Mutating a minibinder against a bacterial peptidyl-prolyl cis-trans isomerase

The target is a bacterial peptidyl-prolyl cis-trans isomerase.

Target sequence: MSAVRIEMQIEQSGDEWGRIVLELDEEAAPETVKNFLAYVDDGFFDGTIFHRVIPNFMIQGGGYTSVNEYKSEGLRPPIRNEAANGLKNERGTIAMARTSDPHSATSQFFINVADNAMLDHPGHDNWGYAVFGRVVEGMDVVDRIKDVETQPNPQMGENSQPVNPPRIKKAARVS

Starting binder sequence: MSLLEKLLEIIRSLFKSENFSHKKISKALIKFFKENGLSKKDAKSIYLLYIFVSEDFTRDENRKELERIVKSFFKRR

Here is the predicted structure of the unmutated complex.
């Protein structure tokens, strides 16, 4: 089975920033890729933002339409954690965000902007975070997102909430 | 006391402070690791993982998560 490619067109306040192209690893992460593609095909990511940004770590998106607006309508059931697949959380890889339950991932994802070995299986909880692909084009766009102005998260006080979050205008398969 | 037990006491003290901040956690981890011949990089990784996995509004739940991460780190050593 060949790799599948997804593009994400990125904008901020109507200004187009370019695209991020992801190559997904169906062999290493079959259930994760199937789930991610279902959200892409549903148009679920369109209009969602990168709501959590830590410049020496990762950028996270795919679950909010604004910093205070969680997107719950259209969520699919959680998937099992495929972090044991041998793929590493290296800069430029994409992985599933989740709760403290290792098997709780739905739509939210993050892109590593550094080598984050502490996220690799077995991690702090005997599971870690499941990598399912990598950026093959637009790492400069990812780097632009990681460097946006941020403010403290009002609940935790950590400086990770973009003041003006970049947005996925459209996510789609690349033929 | 073991290094783990010493660090857990420091963590508990930080979370009781009126002037609690995540920056103070980062500084304390780095200081503790340096003073005990442990890697600064590992202290930073613990802090980043803590920030990443924290999903809870209560200070007590955040403290428990940091303790879990720290325990996992020392278990691997």
């Amino acid at each position: 089975m060949s790799a599948v490619r997804i593009e994400m067109q990125i904008e901020q306040s109507g200004d187009e920033w370019g695209r991020i192209v992801l190559e997904l690893d169906e062999e290493a992460a079959p259930e994760t890729v199937k789930n991610f593609l279902a959200y892409v095909d549903d148009g679920f990511f369109d209009g969602t933002i990168f709501h959590r940004v830590i410049p020496n770590f990762m950028i996270q998106g795919g679950g909010y339409t604004s910093v205070n607006e969680y997107k719950s309508e259209g969520l699919r059931p959680p998937i099992r954690n495929e972090a044991a697949n041998g793929l590493k959380n290296e800069r430029g890889t994409i992985a599933m965000a989740r709760t403290s339950d290792p098997h709780s991932a739905t739509s939210q994802f993050f892109i590593n902007v550094a080598d984050n070995a502490m996220l690799d299986h077995p991690g702090h909880d005997n599971w870690g975070y499941a990598v399912f692909g990598r950026v093959v084009e637009g790492m400069d766009v990812v780097d632009r997102i990681k460097d946006v102005e941020t403010q403290p998260n009002p609940q935790m006080g950590e400086n990770s909430q973009p003041v003006n979050p970049p947005r996925i205008k459209k996510a789609a398969r690349v033929s | 006391m073991s290094l783990l037990e010493k660090l857990l006491e420091i963590i508990r003290s930080l979370f009781k402070s009126e002037n609690f901040s995540h920056k103070k956690i980062s500084k304390a981890l780095i200081k503790f690791f340096k003073e005990n011949g442990l890697s600064k990089k590992d202290a930073k990784s613990i802090y980043l993982l803590y920030i990443f996995v924290s999903e809870d509004f209560t200070r007590d739940e955040n403290r428990k998560e940091l303790e879990r991460i720290v325990k996992s780190f020392f278990k691997r050593r």

All structures and changes in binding described here are predicted by computer, and none has been measured.

Problem: What does I51N+S54L do to the starting binder, the first parent?

Solution: Computed binding goes down, so the parent stays. In binder helix 3, Asn51 keeps isoleucine's backbone hydrogen bond to target Arg52 and its contact with target Glu158. In the following loop, Leu54 touches target Met156 as serine does. These unchanged contacts do not explain the drop.

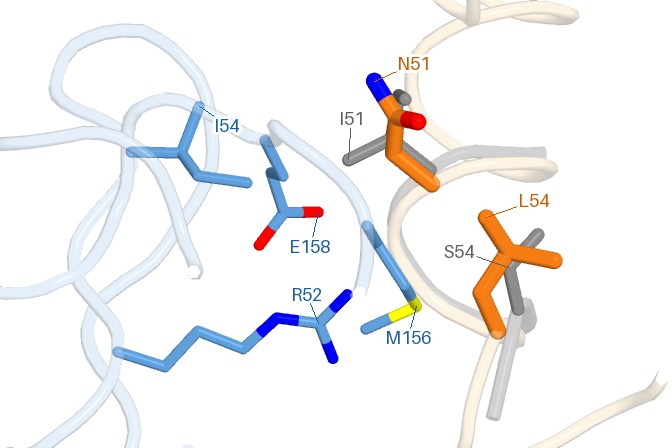
I51N+S54L near target Arg52, Met156 and Glu158, with old side chains in gray, new ones in orange and target residues in blue. Here and below, any dashes link polar atoms that lie close in one sampled model; some don't hold up in repeat predictions, and the text doesn't count them.

Problem: How does F52L+V53A+N62R+R68M compare with the parent?

Solution: Computed binding holds level, and the design is set aside. Binder Phe52, in helix 3, sits in a largely hydrophobic pocket of target Phe57, Met58, Phe110, Leu119 and Tyr129. The smaller leucine loses Met58 and a backbone hydrogen bond to target Arg52. In helix 4, binder Arg62 and Met68 make fuller contact with target Met156 and His124, respectively, which may compensate.

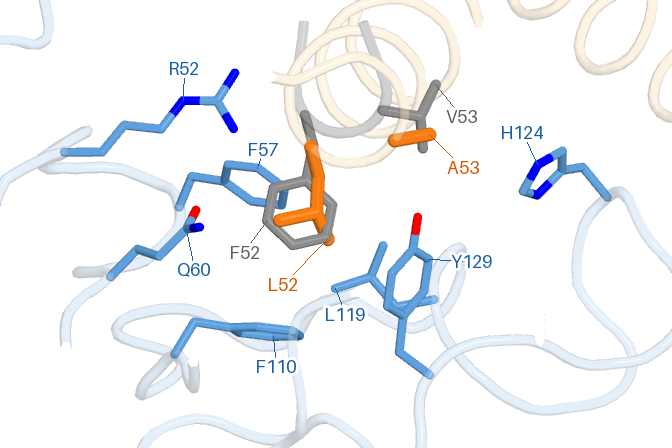
F52L+V53A among target Arg52, Phe57, Phe110, Leu119, His124 and Tyr129.

Problem: What comes of S45D+V53A+F57L+R68M?

Solution: Computed binding goes up, making this design the parent. Binder Met68 lies against target His124 and Asp125, which arginine only grazes, and a flexible nonpolar chain plausibly suits the histidine ring. Binder Asp45, in helix 3, keeps serine's contact with target Met118, while binder Ala53 and Leu57 hardly reach the target. Binder Ile51 gains target Met156, though binder Phe52 loses its backbone bond. No single mutation can take the credit.

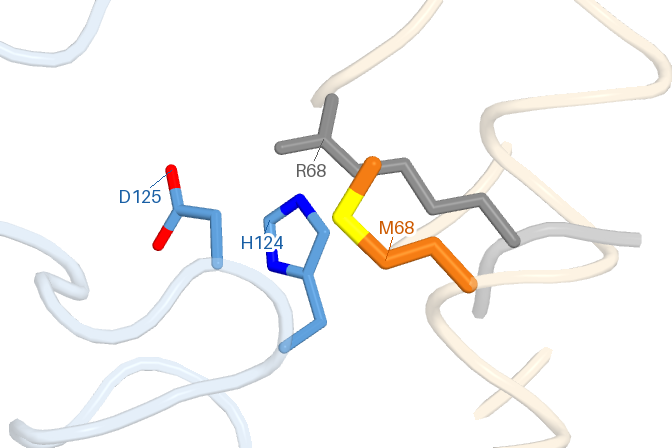
R68M beside target His124 and Asp125.

Problem: How does the new parent respond to H22Q+F52S+E55N+M68Y?

Solution: Its computed binding goes down. Binder Ser52 hydrogen-bonds to target Tyr129 but gives up the rest of the pocket, and the binder shifts position. In the binder's loop, neutral Asn55 loses glutamate's salt bridge to target Arg52. Binder Tyr68 loses target His124, while binder Gln22 adds target Glu158. The vacated pocket and broken charge pair are likely causes.

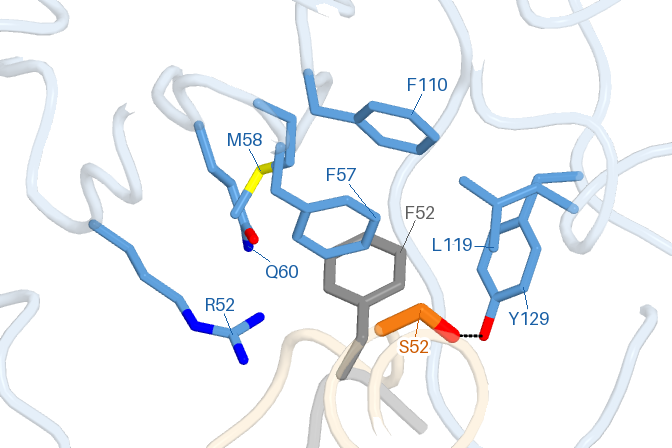
F52S among target Phe57, Met58, Phe110, Leu119 and Tyr129.

Problem: What is the effect of I11V+H22N+A53V+R76N?

Solution: Computed binding is about the same, and the parent is retained. In binder helix 2, Asn22 has less contact with target Met156 than histidine has. Binder Asn76 drops arginine's hydrogen bond to the backbone of target Gly123, and binder positions 11 and 53 still make little or no contact. The lost interactions appear dispensable here.

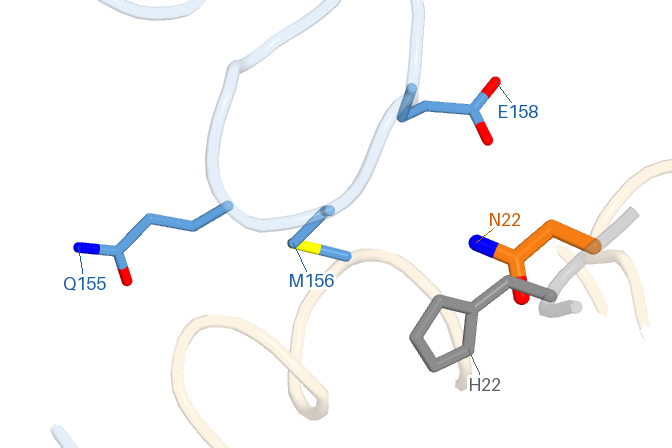
H22N near target Gln155, Met156 and Glu158.

Problem: What happens with D45I+D56S?

Solution: Computed binding goes down sharply. Binder Ile45 still touches target Met118, but the binder's loop residue Ser56 loses aspartate's hydrogen bond to target Gln155. That bond may matter, as may the removal of two negative charges, but the mutations' effects cannot be separated.

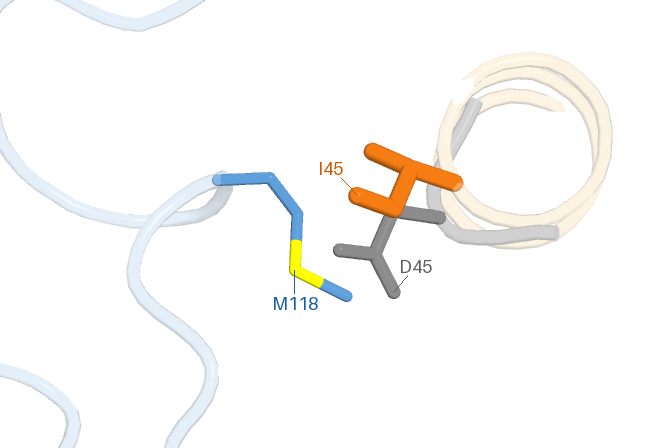
D45I beside target Met118.

Problem: How does R59K+R76K, in binder helix 4, fare?

Solution: There is no real change in computed binding, and the parent stays. Binder position 59 has no lasting target contact either way, and Lys76 loses the bond to the backbone of target Gly123. Both mutations preserve positive charge, and that bond again seems to count for little.

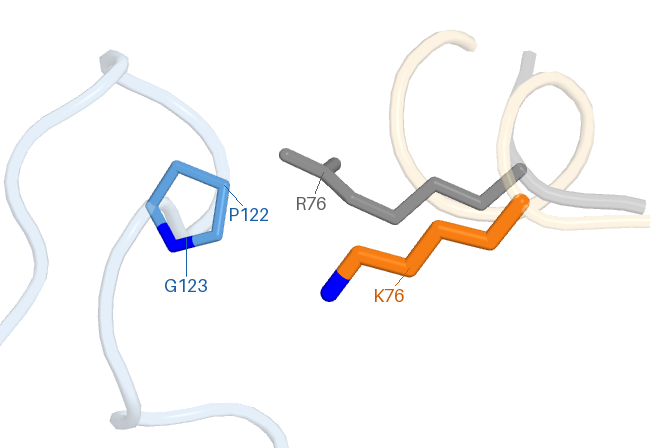
R76K near target Pro122 and Gly123.

Problem: What does D45L+I51V+F52I+D56L do?

Solution: Computed binding goes far down. The binder cannot be placed reliably on the target, so its new contacts are unknown. In the parent, these positions reach target Met118, Arg52, Gln155 and the pocket. A branched isoleucine may fill that pocket poorly compared with a flat ring, and leucine's side chain cannot hydrogen-bond as binder Asp56 does.

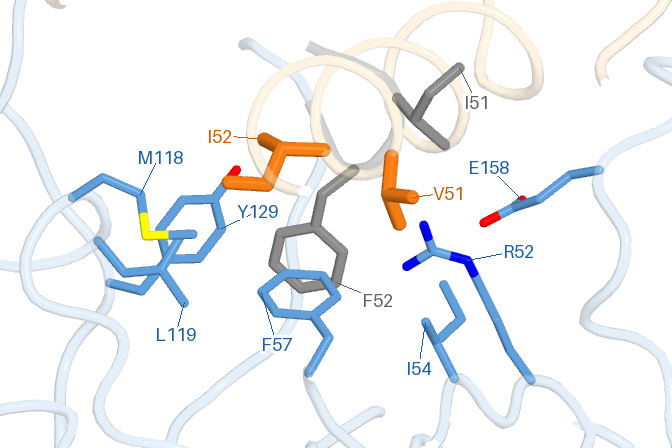
I51V+F52I with target Arg52, Phe57, Leu119, Tyr129 and Glu158.

Problem: Where does H22T+N62R take the design?

Solution: Computed binding goes up, and this becomes the parent. Binder Thr22 hydrogen-bonds to the backbone of target Met156, a residue the parent's histidine only rests against. Binder Arg62 bonds to the backbone of target Gln155 and lies along Met156, apparently spanning a gap too wide for asparagine. Binder Asp56 also gains contact with target Thr99 and a bond to the backbone of target Ser100. Either mutation, or both, could account for the gain.

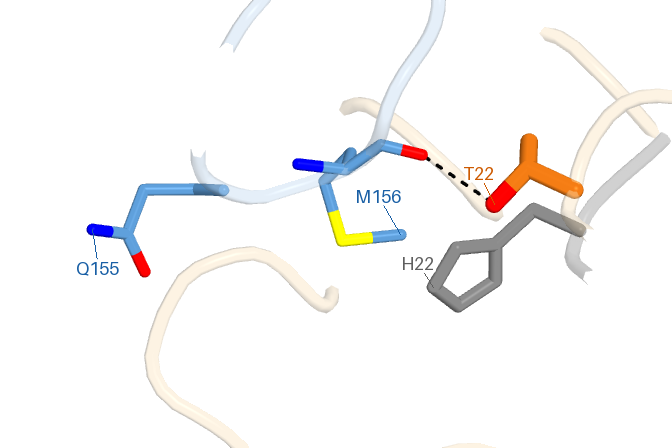
H22T beside target Gln155 and Met156.

Problem: What does D45E+L49V+E55R+R62A do to this parent?

Solution: It sends computed binding steeply down. Binder Arg55 puts a positive charge beside target Arg52, probably turning a salt bridge into repulsion. Binder Ala62 no longer reaches target Gln155 or Met156. In helix 3, binder Glu45 only brushes target Met118, and binder Val49 trades target His124 for Leu119.

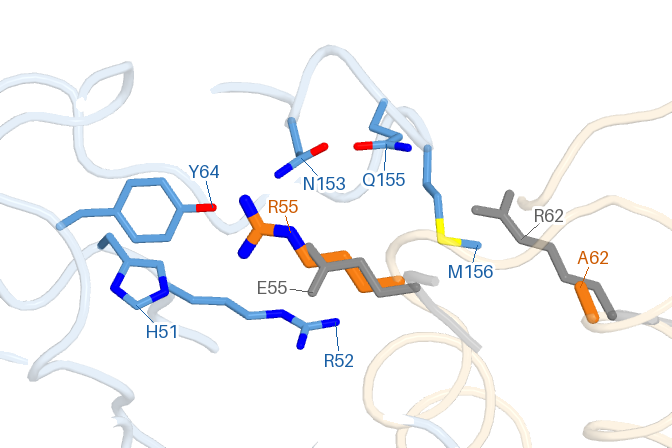
E55R+R62A near target Arg52, Gln155 and Met156.

Problem: What is the result of D45E+F52D?

Solution: Computed binding goes down a long way, and no dependable bound structure emerges. Glutamate lengthens the binder side chain that meets target Met118 in the parent, while aspartate replaces the ring in the pocket. Burying a charge among nonpolar residues is costly, which makes F52D the likelier cause.

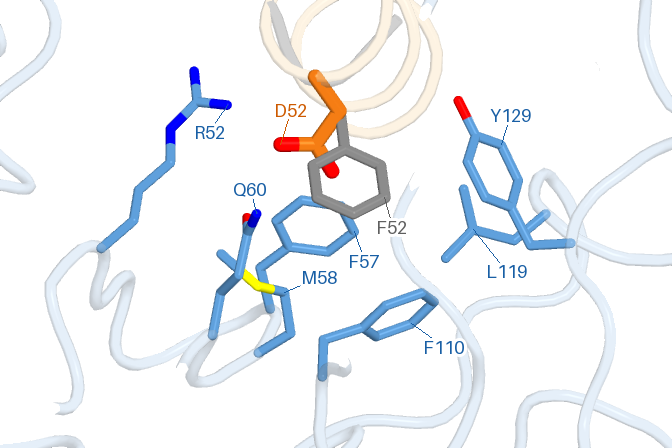
F52D laid onto the parent's pose, among target Phe57, Met58, Phe110, Leu119 and Tyr129.

Problem: How does T22F+I51Y+F52D+S54T turn out?

Solution: Again computed binding goes far down, with the binder's placement uncertain. Besides charging the pocket position, the design removes the hydroxyl of binder Thr22 and puts bulky rings at two positions that meet target Met156 in the parent. Crowding may add to the cost, but there are no reliable contacts to confirm it.

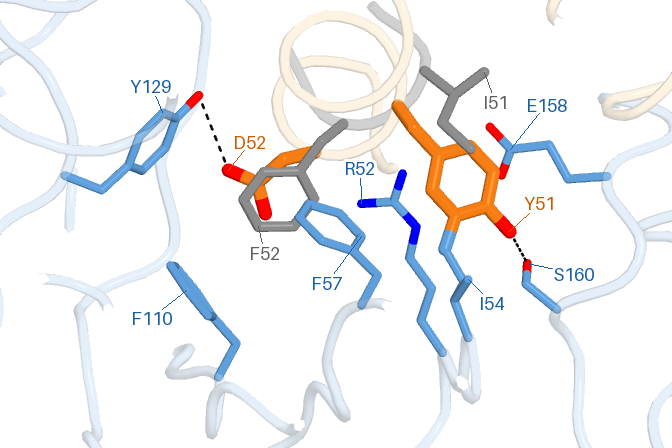
I51Y+F52D with target Arg52, Phe57, Phe110, Tyr129 and Glu158.

Problem: What follows from D45S+F52L?

Solution: This pair takes computed binding down. Binder Ser45 keeps its contact with target Met118, and binder Leu52 keeps the pocket except for target Met58. A looser fit may contribute, but F52L also appears in an earlier design that holds level, so the loss of binder Asp45 or the different surrounding mutations may matter too.

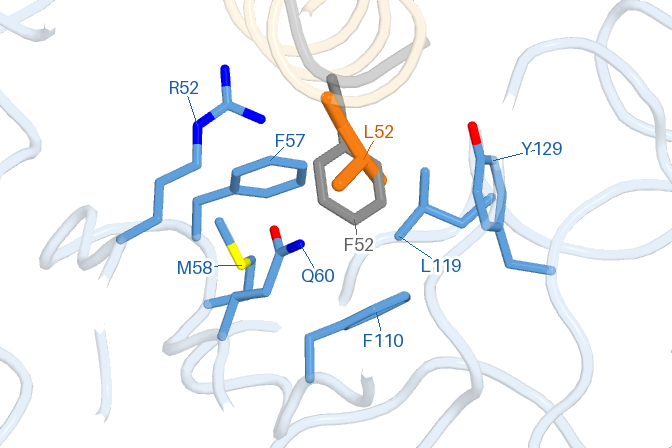
F52L among target Phe57, Met58, Phe110, Leu119 and Tyr129.

Problem: How does I51L+E55Y+R62Q+M68K compare?

Solution: Computed binding is down on the parent's. Binder Tyr55 touches target Arg52 but cannot form glutamate's salt bridge, and the shorter binder Gln62 loses the bond to target Gln155. Binder Leu51 and Lys68 keep their predecessors' contacts, so the lost polar interactions are the readiest explanation.

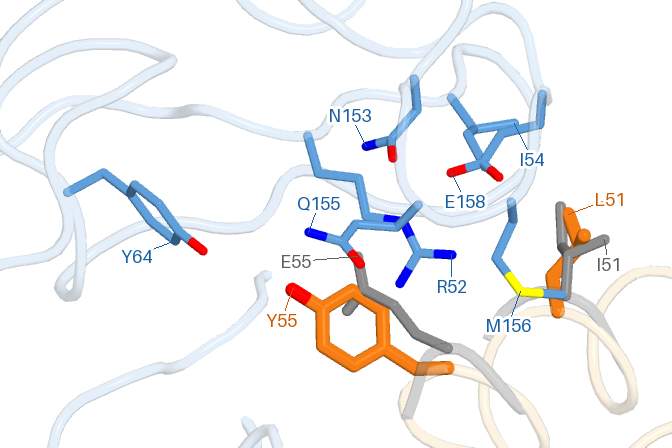
I51L+E55Y near target Arg52, Gln155, Met156 and Glu158.

Problem: What happens with E18K+T22S+D45N+A53V?

Solution: Computed binding moves down, although contacts at the mutated sites change little. Binder Ser22 keeps the bond to target Met156, binder Asn45 stays on target Met118, and binder Lys18 and Val53 make little or no contact. Despite some gains elsewhere, binder Asp56 loses its hold on target Thr99 and Ser100. That loss, or the binder's more positive charge, may be responsible.

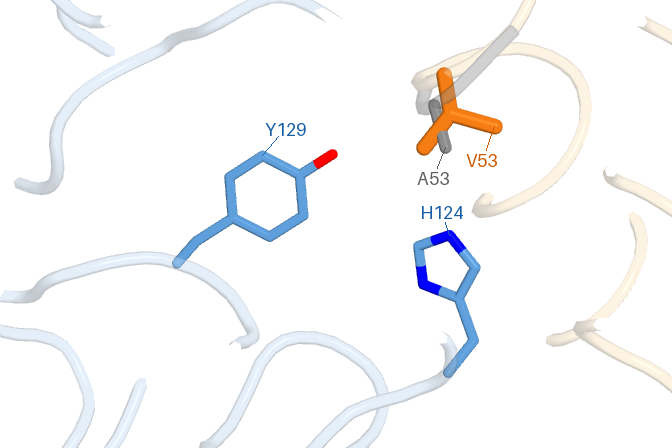
A53V near target His124 and Tyr129.

Problem: What is the effect of L48P+M68F, in binder helices 3 and 4?

Solution: Computed binding goes down heavily. Binder Pro48 still touches target Phe57 and Met118, but proline lacks the backbone hydrogen that helical bonding needs and probably strains helix 3. Binder Phe68 keeps target His124 and adds Asp125, while binder Thr22 loses its bond to target Met156 and binder Ile51 its contact there.

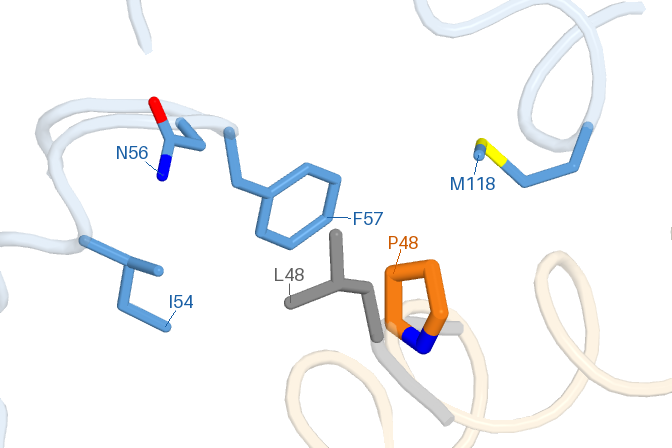
L48P beside target Ile54, Asn56, Phe57 and Met118.

Problem: What comes of L49K+F52R+L57F+M68Y?

Solution: Computed binding takes a large step down, and the bound arrangement is too uncertain to read. In the parent, binder Leu49 lies against target Met118 and His124, and binder Phe52 fills the pocket. Long, charged side chains probably suit neither site, though the new rings at binder positions 57 and 68 could also contribute.

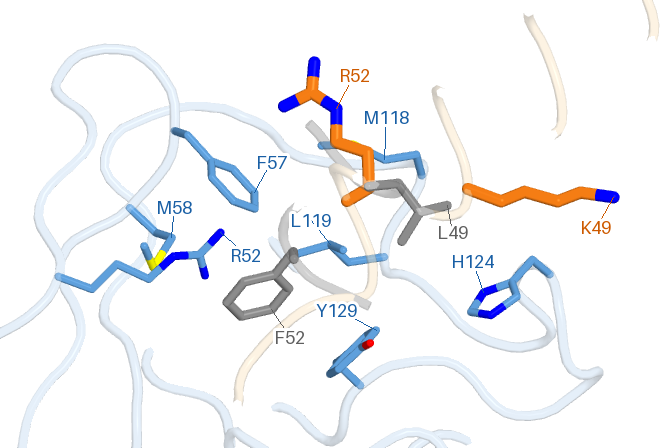
L49K+F52R with target Arg52, Phe57, Met118, His124 and Tyr129.

Problem: How does T22Y+D56N+R62Q+M68K fare?

Solution: Computed binding goes down. Binder Tyr22 and Gln62 both touch target Met156, but the parent's bonds from these positions to the target backbone are gone. Binder Asn56 leaves target Thr99 and Ser100 to bond with Gln155, and binder Lys68 stays on target His124. The new contacts seem not to replace the lost hydrogen bonds.

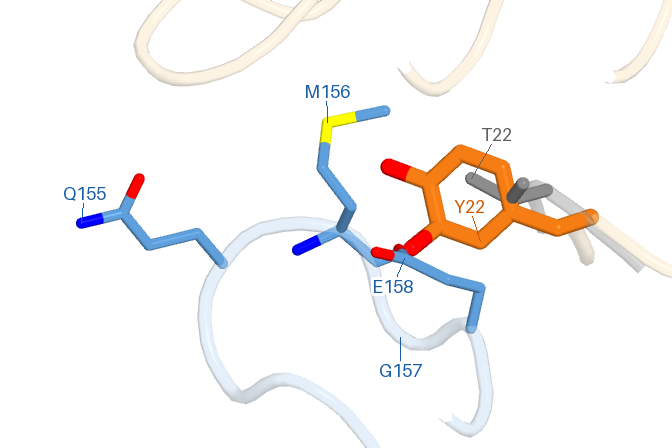
T22Y beside target Gln155, Met156, Gly157 and Glu158.

The best design overall carries H22T+S45D+V53A+F57L+N62R+R68M. Its computed binding is far above the starting binder's, and its interface is predicted with confidence.

Final binder sequence: MSLLEKLLEIIRSLFKSENFSTKKISKALIKFFKENGLSKKDAKDIYLLYIFASEDLTRDERRKELEMIVKSFFKRR

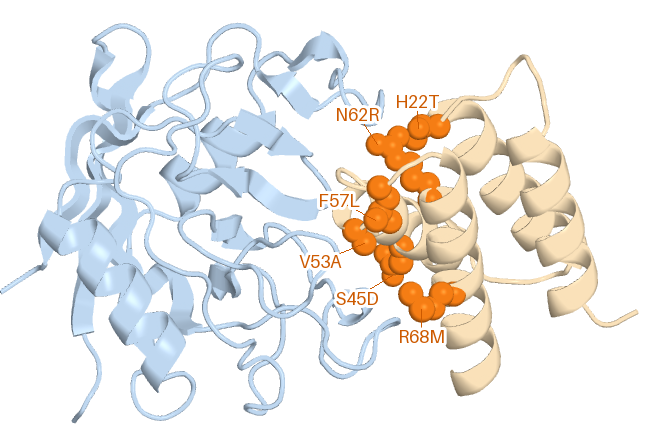
The whole final complex, with the target in pale blue, the binder in pale orange and side chains that differ from the start as orange spheres.

The predictions favor a hydrophobic center on an intact helix 3. Binder Phe52 fills the pocket of target Phe57, Met58, Phe110, Leu119 and Tyr129, binder Leu48 and Leu49 cover target Met118, and the backbone of binder Ile51 bonds to target Arg52.

Around that center, they favor an acidic binder loop, with Glu55 pairing with target Arg52 and Asp56 bonding to target Ser100. A small hydroxyl side chain at binder position 22 and a long arginine at 62 engage the backbone of target Met156 and Gln155. Binder Asp45 beside target Met118 and binder Met68 on target His124 complete the favored set, while binder positions 59 and 76 appear tolerant. Each preference is inferred from mutations made in combination.

The predictions argue against a charged or small polar residue at binder position 52, proline within helix 3, positive charge facing target Arg52, and giving up the binder's acids at 45, 55 and 56 or its arginine at 62.